The target is a MAM domain-containing protein from Onchocercidae.

Target sequence: MEEEKYEERRATLSFSYWRSNNISKLDVCIAQQNAFICTYTAPDIVGNELRWIKQKITLSNNLLTPFKIVFRARNIHTPSDIVAVDEIEYSNYPPKAFSSSVCFI

Starting antibody Fv, with each chain numbered sequentially: VH: EVQLQQSGAELVRPGALVKLSCKASGFNLNYYPIHWVKQRPEQGLELIGWILPLFDRTIYDPKFQDKASITADTSSNTAYLQLSSLTSEDTAVYYCARTDPTRQLYWGQGTTLTVSS VL: DIKMTQSPSSMSASLGESVTITCKASRDIGNHISWYQQKPWKSPKTLIYYNSKLADGVPSRFSGSGSGQDYSLTISSLESDDTATYYCLQEYSEPYTFGSGTKLELK

Backbone model:
């Protein structure tokens, strides 16, 4: 009577981000023992407003091995190139005892 | 609708201190880098520095570090440029400007400062 | 500080011609350059950002190009309204620095 024995694990990541410009990019990546794969890149802001943006993404695949969630900023060259992340929440369904961690680079 | 309204022209004596204002409308100044730019006819455009109130961050060109003080009051949606120990070299038009996601600048109308004995 | 050497300092050209304004940076600035137009008695206006990207509302006859240390703004099909002073700005390293400007007059 184990319905979850054959289901692939799924996880969601919720966060807010703020970017000073579209030249600087934000990726969300998964780092595991022998793999580093970026599954989300924040889209360019279409209007001309700078604001906090709330985002929720589904982390793909079976995450049974230890992994790190990595927020990666790209094209950060001067102090005015800012990528900020806040309100990070992780949810794994169905809940498991395995651990995961978040890393900023 | 996005506007930066700068304070009026100033005529001041050497050695004085002046505080120029830049009032934002149509956006919340807290979330935007606000730049200050000096323009003299023979010197062109010079960036003085910028402030980002969201993270309490202020950056100056070293050339202006002992001359200029950039502040903001988010409750009045206004940025300020204070210039001290004024000399004739400070006679210029001063602009404030806001960035957008492309890093381009949206400029105020400018404030003329004249330092005259 | 990164020095931006802008040339020419002034020029005259006829309606319908193309002109090119150059900026040479004292070091590689990785396409972190923007171009501004300033008409008499007016605030500057952005034409080009990130080397080659056209600002909203700017006609496509304005274009930016270059790499490394050498960059240019090209204005094709000149119109009388293009009489202005043009500035480059490097955004690679603070303090950000402007070129000295190019005054363009239509004959």
């Amino acid at each position: 009577m184990e319905e979850e024995k054959y289901e692939e694990r799924r996880a969601t990541l919720s966060f807010s981000y703020w970017r000073s410009n579209n030249i600087s990019k934000l990726d969300v990546c998964i780092a595991q023992q022998n793999a580093f794969i970026c599954t989300y890149t924040a889209p360019d802001i279409v209007g001309n407003e700078l604001r906090w943006i709330k985002q929720k993404i589904t982390l793909s695949n079976n995450l049974l091995t230890p992994f790190k969630i990595v927020f990666r900023a790209r094209n950060i060259h001067t102090p005015s190139d800012i990528v900020a992340v806040d309100e990070i929440e992780y949810s794994n369904y169905p809940p498991k005892a395995f651990s995961s961690s978040v890393c900023f680079i | 609708e996005v506007q930066l309204q700068q304070s009026g022209a100033e005529l001041v004596r050497p050695g004085a201190l002046v505080k120029l204002s830049c009032k934002a409308s149509g956006f919340n100044l807290n979330y935007y880098p606000i730049h200050w730019v000096k323009q003299r006819p023979e010197q062109g455009l010079e960036l003085i520095g910028w402030i980002l109130p969201l993270f309490d961050r202020t950056i100056y060109d070293p050339k202006f570090q002992d001359k200029a003080s950039i502040t903001a009051d988010t409750s009045s949606n206004t940025a300020y440029l204070q210039l001290s120990s004024l000399t004739s070299e400070d006679t210029a038009v001063y602009y404030c400007a806001r960035t957008d996601p492309t890093r381009q600048l949206y400029w105020g109308q400018g404030t003329t400062l004249t330092v005259s004995s | 500080d990164i020095k931006m050497t802008q040339s020419p300092s002034s020029m005259s050209a006829s309606l319908g011609e193309s002109v090119t304004i150059t900026c040479k940076a004292s070091r590689d600035i990785g396409n972190h350059i923007s171009w501004y137009q300033q008409k008499p008695w007016k605030s500057p206006k952005t034409l080009i950002y990130y080397n080659s990207k056209l600002a909203d509302g700017v006609p496509s006859r304005f274009s930016g190009s270059g790499s490394g240390q050498d960059y240019s703004l090209t204005i094709s099909s000149l119109e009388s309204d293009d009489t202005a002073t043009y500035y480059c700005l490097q955004e690679y390293s603070e303090p950000y620095t402007f070129g000295s400007g190019t005054k363009l007059e239509l004959k």

Every structure and effect on binding described here is a computed prediction, not a measurement.

## Heavy-chain D100G

What happens when heavy-chain D100G removes an aspartate side chain from CDR-H3? The candidate is a better predicted binder and becomes the parent, the design on which further mutations are made. Aspartate rests against target N48, while glycine only grazes target S20, N21, N48 and L50. With no firm new contact, the benefit may come from shedding a charge or freeing the loop's backbone.

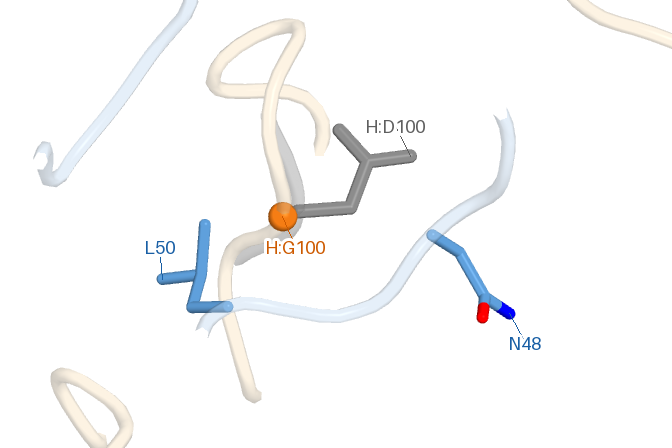
Heavy-chain D100G beside target N48 and L50, with the old side chain in gray, the new in orange and target residues in blue. These views use one predicted model apiece and draw its polar contacts as dashes; the discussion ignores those that don't recur across predictions.

## Light-chain E94D

How does a shorter acid in CDR-L3, light-chain E94D, fare? It makes a poorer predicted binder and is dropped. Glutamate touches target T78 and P79, but aspartate keeps only P79. Since the charge is unchanged, reach seems to matter.

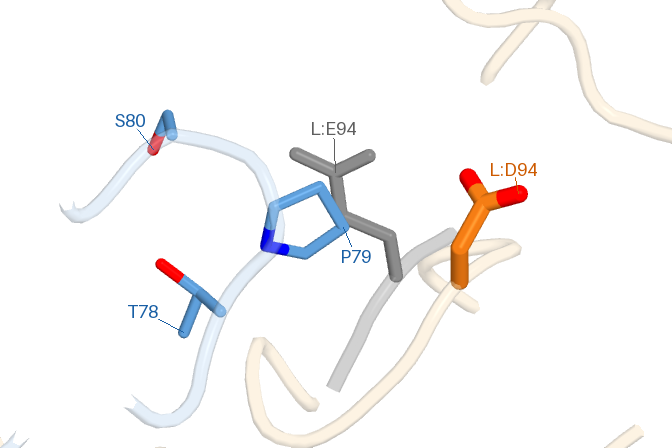
Light-chain E94D beside target T78, P79 and S80.

## Light-chain E91H

What about light-chain E91H, in the same loop? Predicted binding is poorer, so the parent stays. Glutamate only brushes target T78, and histidine makes no lasting contact. So small a difference does not readily explain the result.

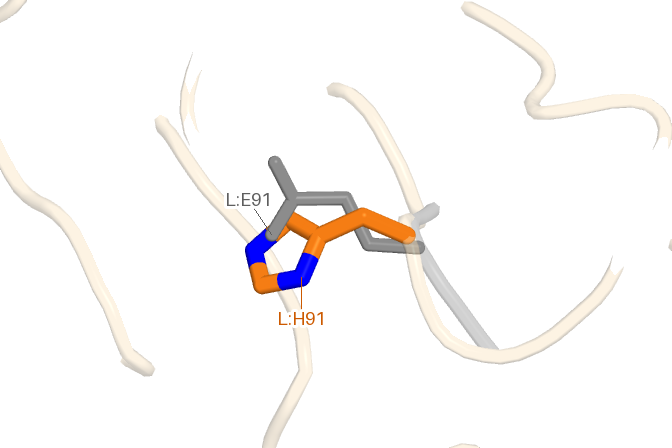
Light-chain E91H, with the parent overlaid on the new pose.

## Light-chain Y50S

Does light-chain Y50S, which removes a ring from CDR-L2, make a difference? Predicted binding is about the same, and the mutation is not kept. Tyrosine's contact with target I23 disappears, as does a hydrogen bond from light-chain H32 to target H77. Neither appears essential here.

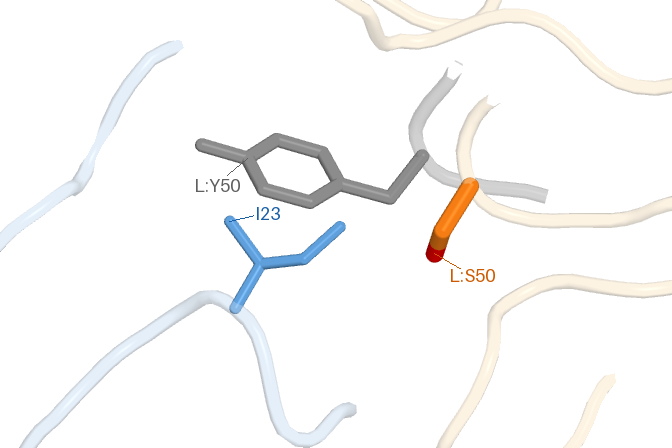
Light-chain Y50S beside target I23.

## Heavy-chain Y32S

And the same swap in CDR-H1, heavy-chain Y32S? This candidate is a comparable predicted binder, leaving the parent in place. Tyrosine lies against target E49 and L50 and hydrogen-bonds to the L50 backbone. Serine loses all of this, but heavy-chain F27 now meets target E49, which may compensate.

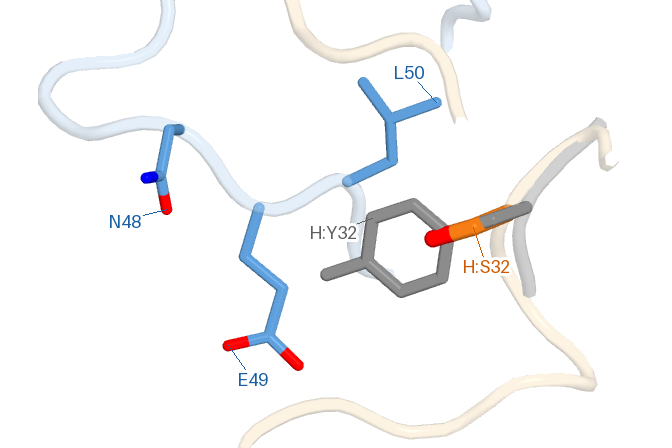
Heavy-chain Y32S beside target N48, E49 and L50.

## Light-chain E91P

What does proline do in CDR-L3, as light-chain E91P? It gives a poorer predicted binder and is discarded. The faint touch on target T78 goes. Light-chain H32 also trades target H77 for I23, while light-chain Y50 loses target I23. Proline's constrained backbone may disturb its neighbors, although the setback with histidine too suggests that glutamate itself helps support this region.

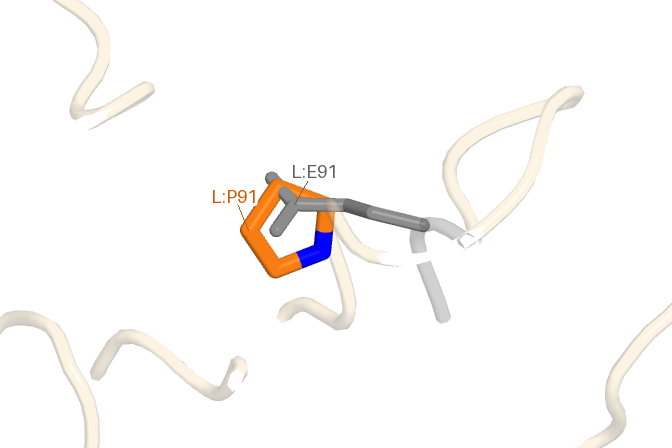
Light-chain E91P in close-up.

## Heavy-chain Y31N, L52V, R103K and light-chain H32E

How do heavy-chain Y31N, L52V and R103K combine with light-chain H32E? The result is a poorer predicted binder, and none is carried forward.

In CDR-H1, heavy-chain N31 gives up tyrosine's contact with target W52 and only skims W18 and L50. In CDR-H2, the shorter heavy-chain V52 scarcely reaches target W18, where leucine sits snugly. Heavy-chain K103 preserves arginine's contacts, including the salt bridge to target D81. In CDR-L1, light-chain E32 still hydrogen-bonds to target H77 and now leans on I23. Looser packing around the target tryptophans is a plausible cost, but no single mutation can be blamed.

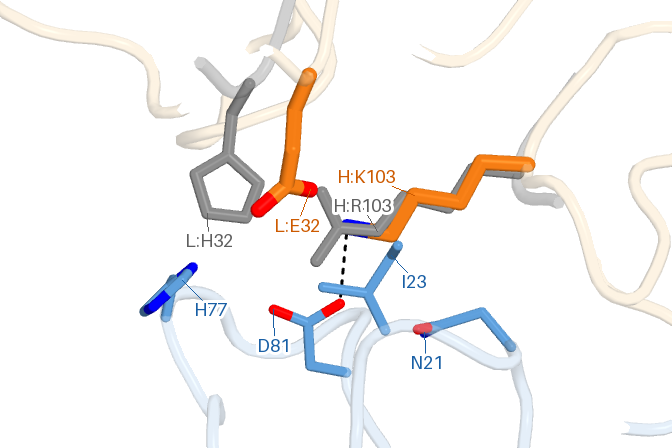
Heavy-chain R103K and light-chain H32E with target N21, I23, H77 and D81.

## Heavy-chain L52F

What if heavy-chain L52F puts an aromatic ring in CDR-H2? The candidate is a far poorer predicted binder, so leucine stays. Leucine nestles against target W18, whereas the phenylalanine complex is too uncertain for its contacts to be read. The ring may be too bulky, but that is an inference.

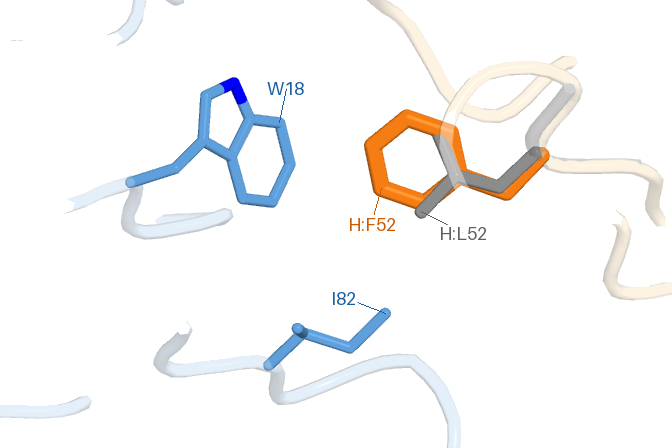
Heavy-chain L52F beside target W18 and I82.

## Heavy-chain L52Y

Does a ring with a hydroxyl, heavy-chain L52Y, behave differently? It too is a far poorer predicted binder than the parent and is rejected. Tyrosine replaces leucine's packing against target W18 with a hydrogen bond and reaches S20 and I82. Meanwhile, heavy-chain F55 loses target W52 and A84. The new contacts seem to come at the expense of the surrounding hydrophobic fit.

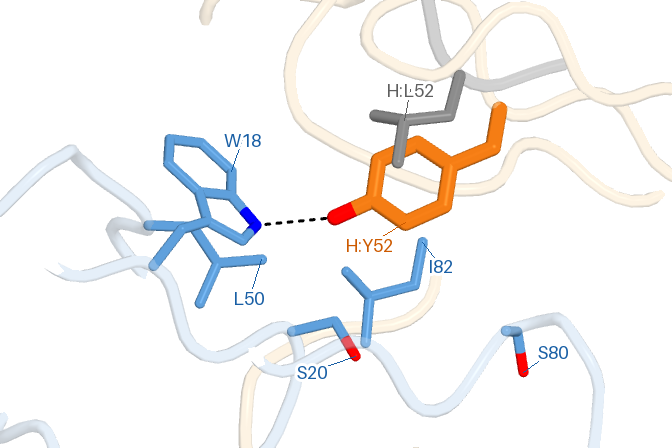
Heavy-chain L52Y among target W18, S20, L50, S80 and I82.

## Heavy-chain Y31S, Y32N, T99V and R103G

What comes of changing CDR-H1 and CDR-H3 together with heavy-chain Y31S, Y32N, T99V and R103G? Predicted binding is poorer, and the parent stands.

Heavy-chain S31 and N32 both hydrogen-bond to the backbone of target L50, but lose the tyrosines' packing against target W52 and E49. Heavy-chain V99 adds only a glancing contact with target L50. Heavy-chain G103 gives up the salt bridge to target D81 and contact with N21 and I23. That loss is a likely contributor, though this candidate does not isolate it.

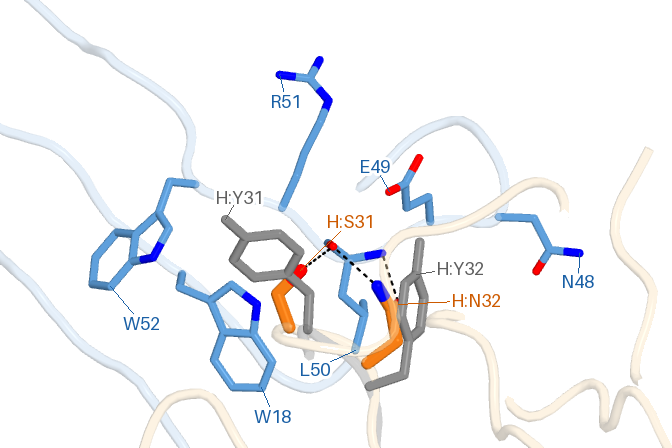
Heavy-chain Y32N and Y31S with target W18 and N48 through W52.

## Heavy-chain Y32H

How does the smaller ring of heavy-chain Y32H compare? It yields a better predicted binder, which becomes the parent. Like tyrosine, histidine sits against target E49 and L50 and hydrogen-bonds to the L50 backbone. Elsewhere, light-chain H32 loses its hydrogen bond to target H77. The contacts do not explain the gain.

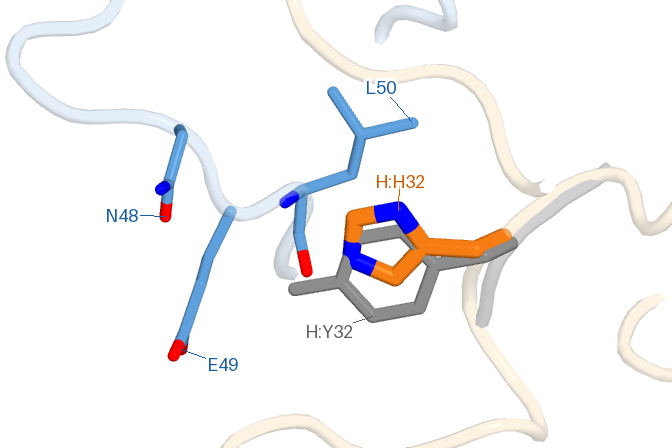
Heavy-chain Y32H beside target N48, E49 and L50.

## Heavy-chain Y31N, P101A, T102Y and R103K

What is the joint effect of heavy-chain Y31N, P101A, T102Y and R103K? This is a better predicted binder, and all four mutations pass into the parent.

Where threonine had no stable contact, heavy-chain Y102 lies against target N22 and I23 and hydrogen-bonds to N22. Heavy-chain A101 loses proline's contact with target E49 and L50, but keeps the backbone hydrogen bond to N22 and adds one to N48. Heavy-chain Q104 also gains a hydrogen bond to target N48.

Heavy-chain K103 lets go of target I23 while retaining the D81 salt bridge, and heavy-chain N31 exchanges packing against target W52 for a backbone hydrogen bond to W18. A closer match between CDR-H3 and the target's polar loops may explain the gain, but the credit belongs to the set.

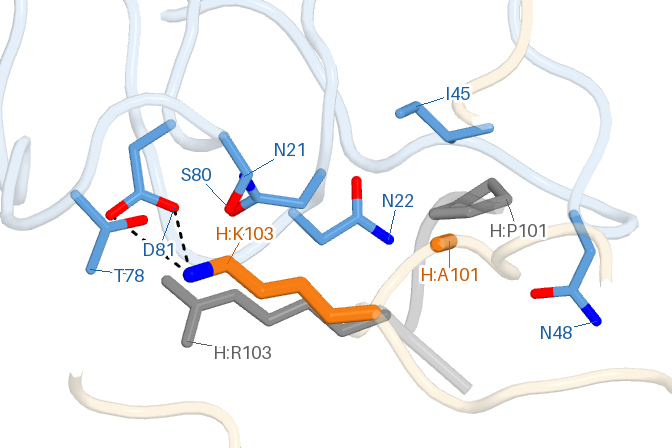
Heavy-chain P101A and R103K with target residues including N21, N22, I45, N48 and D81.

## Heavy-chain Q104E

Does turning an amide into an acid with heavy-chain Q104E matter? Predicted binding hardly moves, and glutamine stays. Its hydrogen bond to target N48 fades to a slight touch, and heavy-chain Y102 loses its hydrogen bond to target N22. Neither of these CDR-H3 bonds looks decisive.

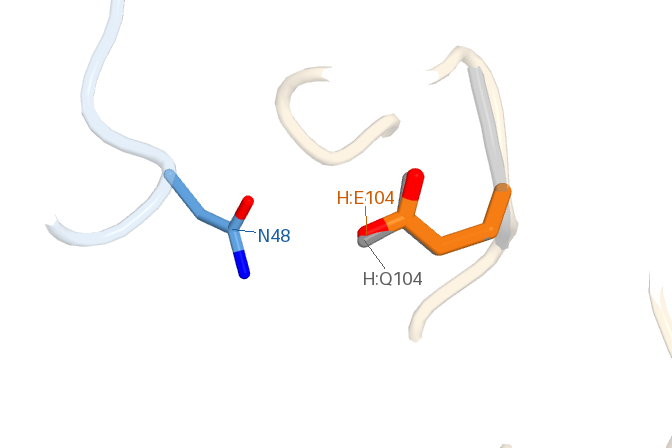
Heavy-chain Q104E beside target N48.

## Heavy-chain H32W

How does CDR-H1 respond to heavy-chain H32W? The candidate is a far poorer predicted binder and is set aside. Tryptophan covers target N48, E49 and L50 but lacks histidine's hydrogen bond to the L50 backbone. Hydrogen bonds from heavy-chain N31 to target W18 and heavy-chain R98 to target N48 also vanish. Serine lost the L50 bond at no clear cost in an earlier parent, so disruption by the bulky ring is the likelier cause.

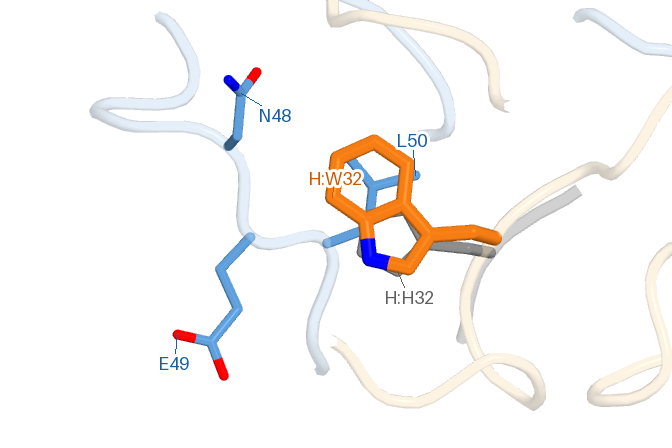
Heavy-chain H32W beside target N48, E49 and L50.

## Light-chain H32Q

What does light-chain H32Q change in CDR-L1? It leaves a similar predicted binder and is not adopted. Glutamine rests against target I23 just as histidine does, suggesting that this contact needs no ring.

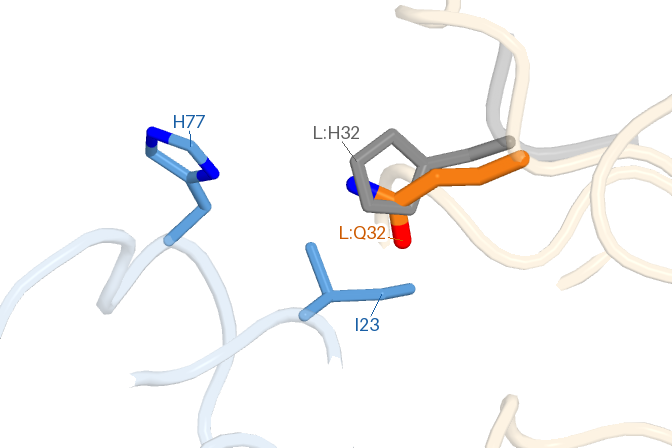
Light-chain H32Q beside target I23 and H77.

## Heavy-chain L52Y revisited

How does heavy-chain L52Y fare in the current parent? It is a poorer predicted binder, so leucine remains. Tyrosine keeps contact with target W18, adds S80 and I82, and hydrogen-bonds to the S80 backbone, but heavy-chain W50 loses target P79. Again, the larger side chain seems to unsettle a neighbor.

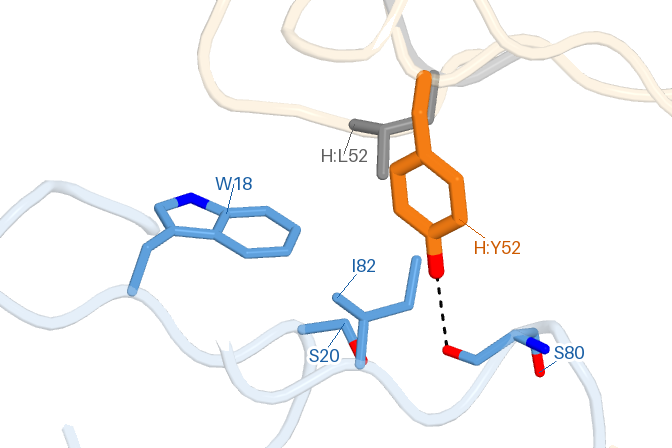
Heavy-chain L52Y among target W18, S20, S80 and I82.

## Heavy-chain H32Y

What happens when heavy-chain H32Y restores the original tyrosine? Predicted binding is essentially level, and histidine is retained. Both rings meet target E49 and L50 and hydrogen-bond to the L50 backbone. Histidine's earlier advantage may therefore depend on the surrounding residues.

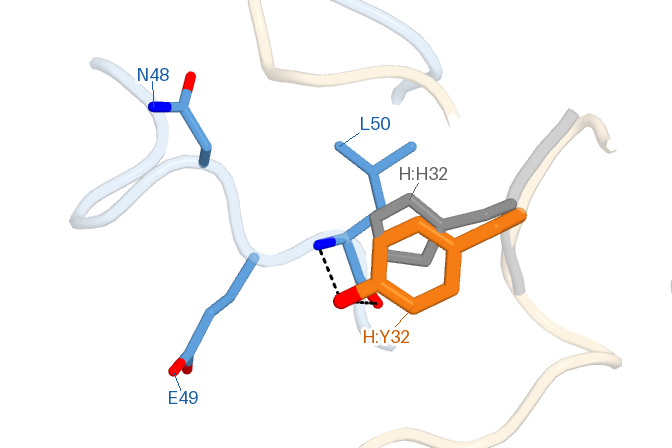
Heavy-chain H32Y beside target N48, E49 and L50.

## The final design

The best design carries heavy-chain Y31N, Y32H, D100G, P101A, T102Y and R103K, with the light chain unchanged. It is a far better predicted binder than the starting antibody, and its interface is modelled with confidence.

Final sequence: VH: EVQLQQSGAELVRPGALVKLSCKASGFNLNNHPIHWVKQRPEQGLELIGWILPLFDRTIYDPKFQDKASITADTSSNTAYLQLSSLTSEDTAVYYCARTGAYKQLYWGQGTTLTVSS VL: DIKMTQSPSSMSASLGESVTITCKASRDIGNHISWYQQKPWKSPKTLIYYNSKLADGVPSRFSGSGSGQDYSLTISSLESDDTATYYCLQEYSEPYTFGSGTKLELK

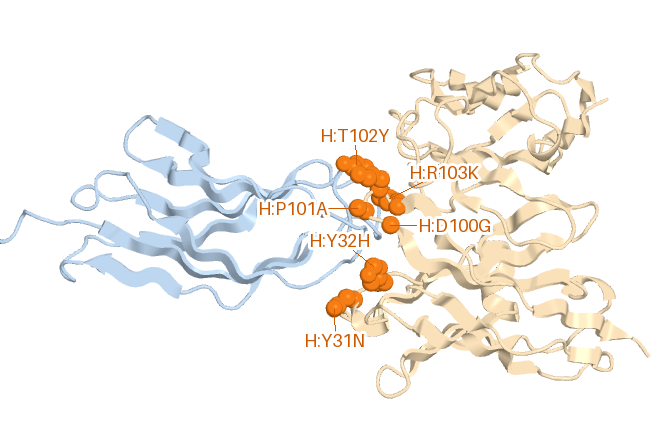
The final complex, with the target in pale blue, the binder in pale orange and side chains that differ from the start as orange spheres.

## What this target wants

The predictions favor a hydrophobic CDR-H2, with heavy-chain L52, L54 and F55 gathered around target W18, and heavy-chain W50 against target P79 and S80. Leucine suits heavy-chain position 52 better than phenylalanine or tyrosine. At heavy-chain position 32, histidine or tyrosine fits against target E49 and L50, serine appears tolerated, and tryptophan is best avoided.

In CDR-H3, they favor glycine at heavy-chain position 100. Heavy-chain A101, Y102 and K103, supported only as a group with heavy-chain N31, supply backbone hydrogen bonds to target N22 and N48, a ring against target I23 and a positive charge for target D81.

Light-chain Y50 and H32 have some room for change, while light-chain E91 and E94 are preferred over the replacements tried. Throughout, the predictions favor side chains that fit with their neighbors over larger ones that simply touch more of the target.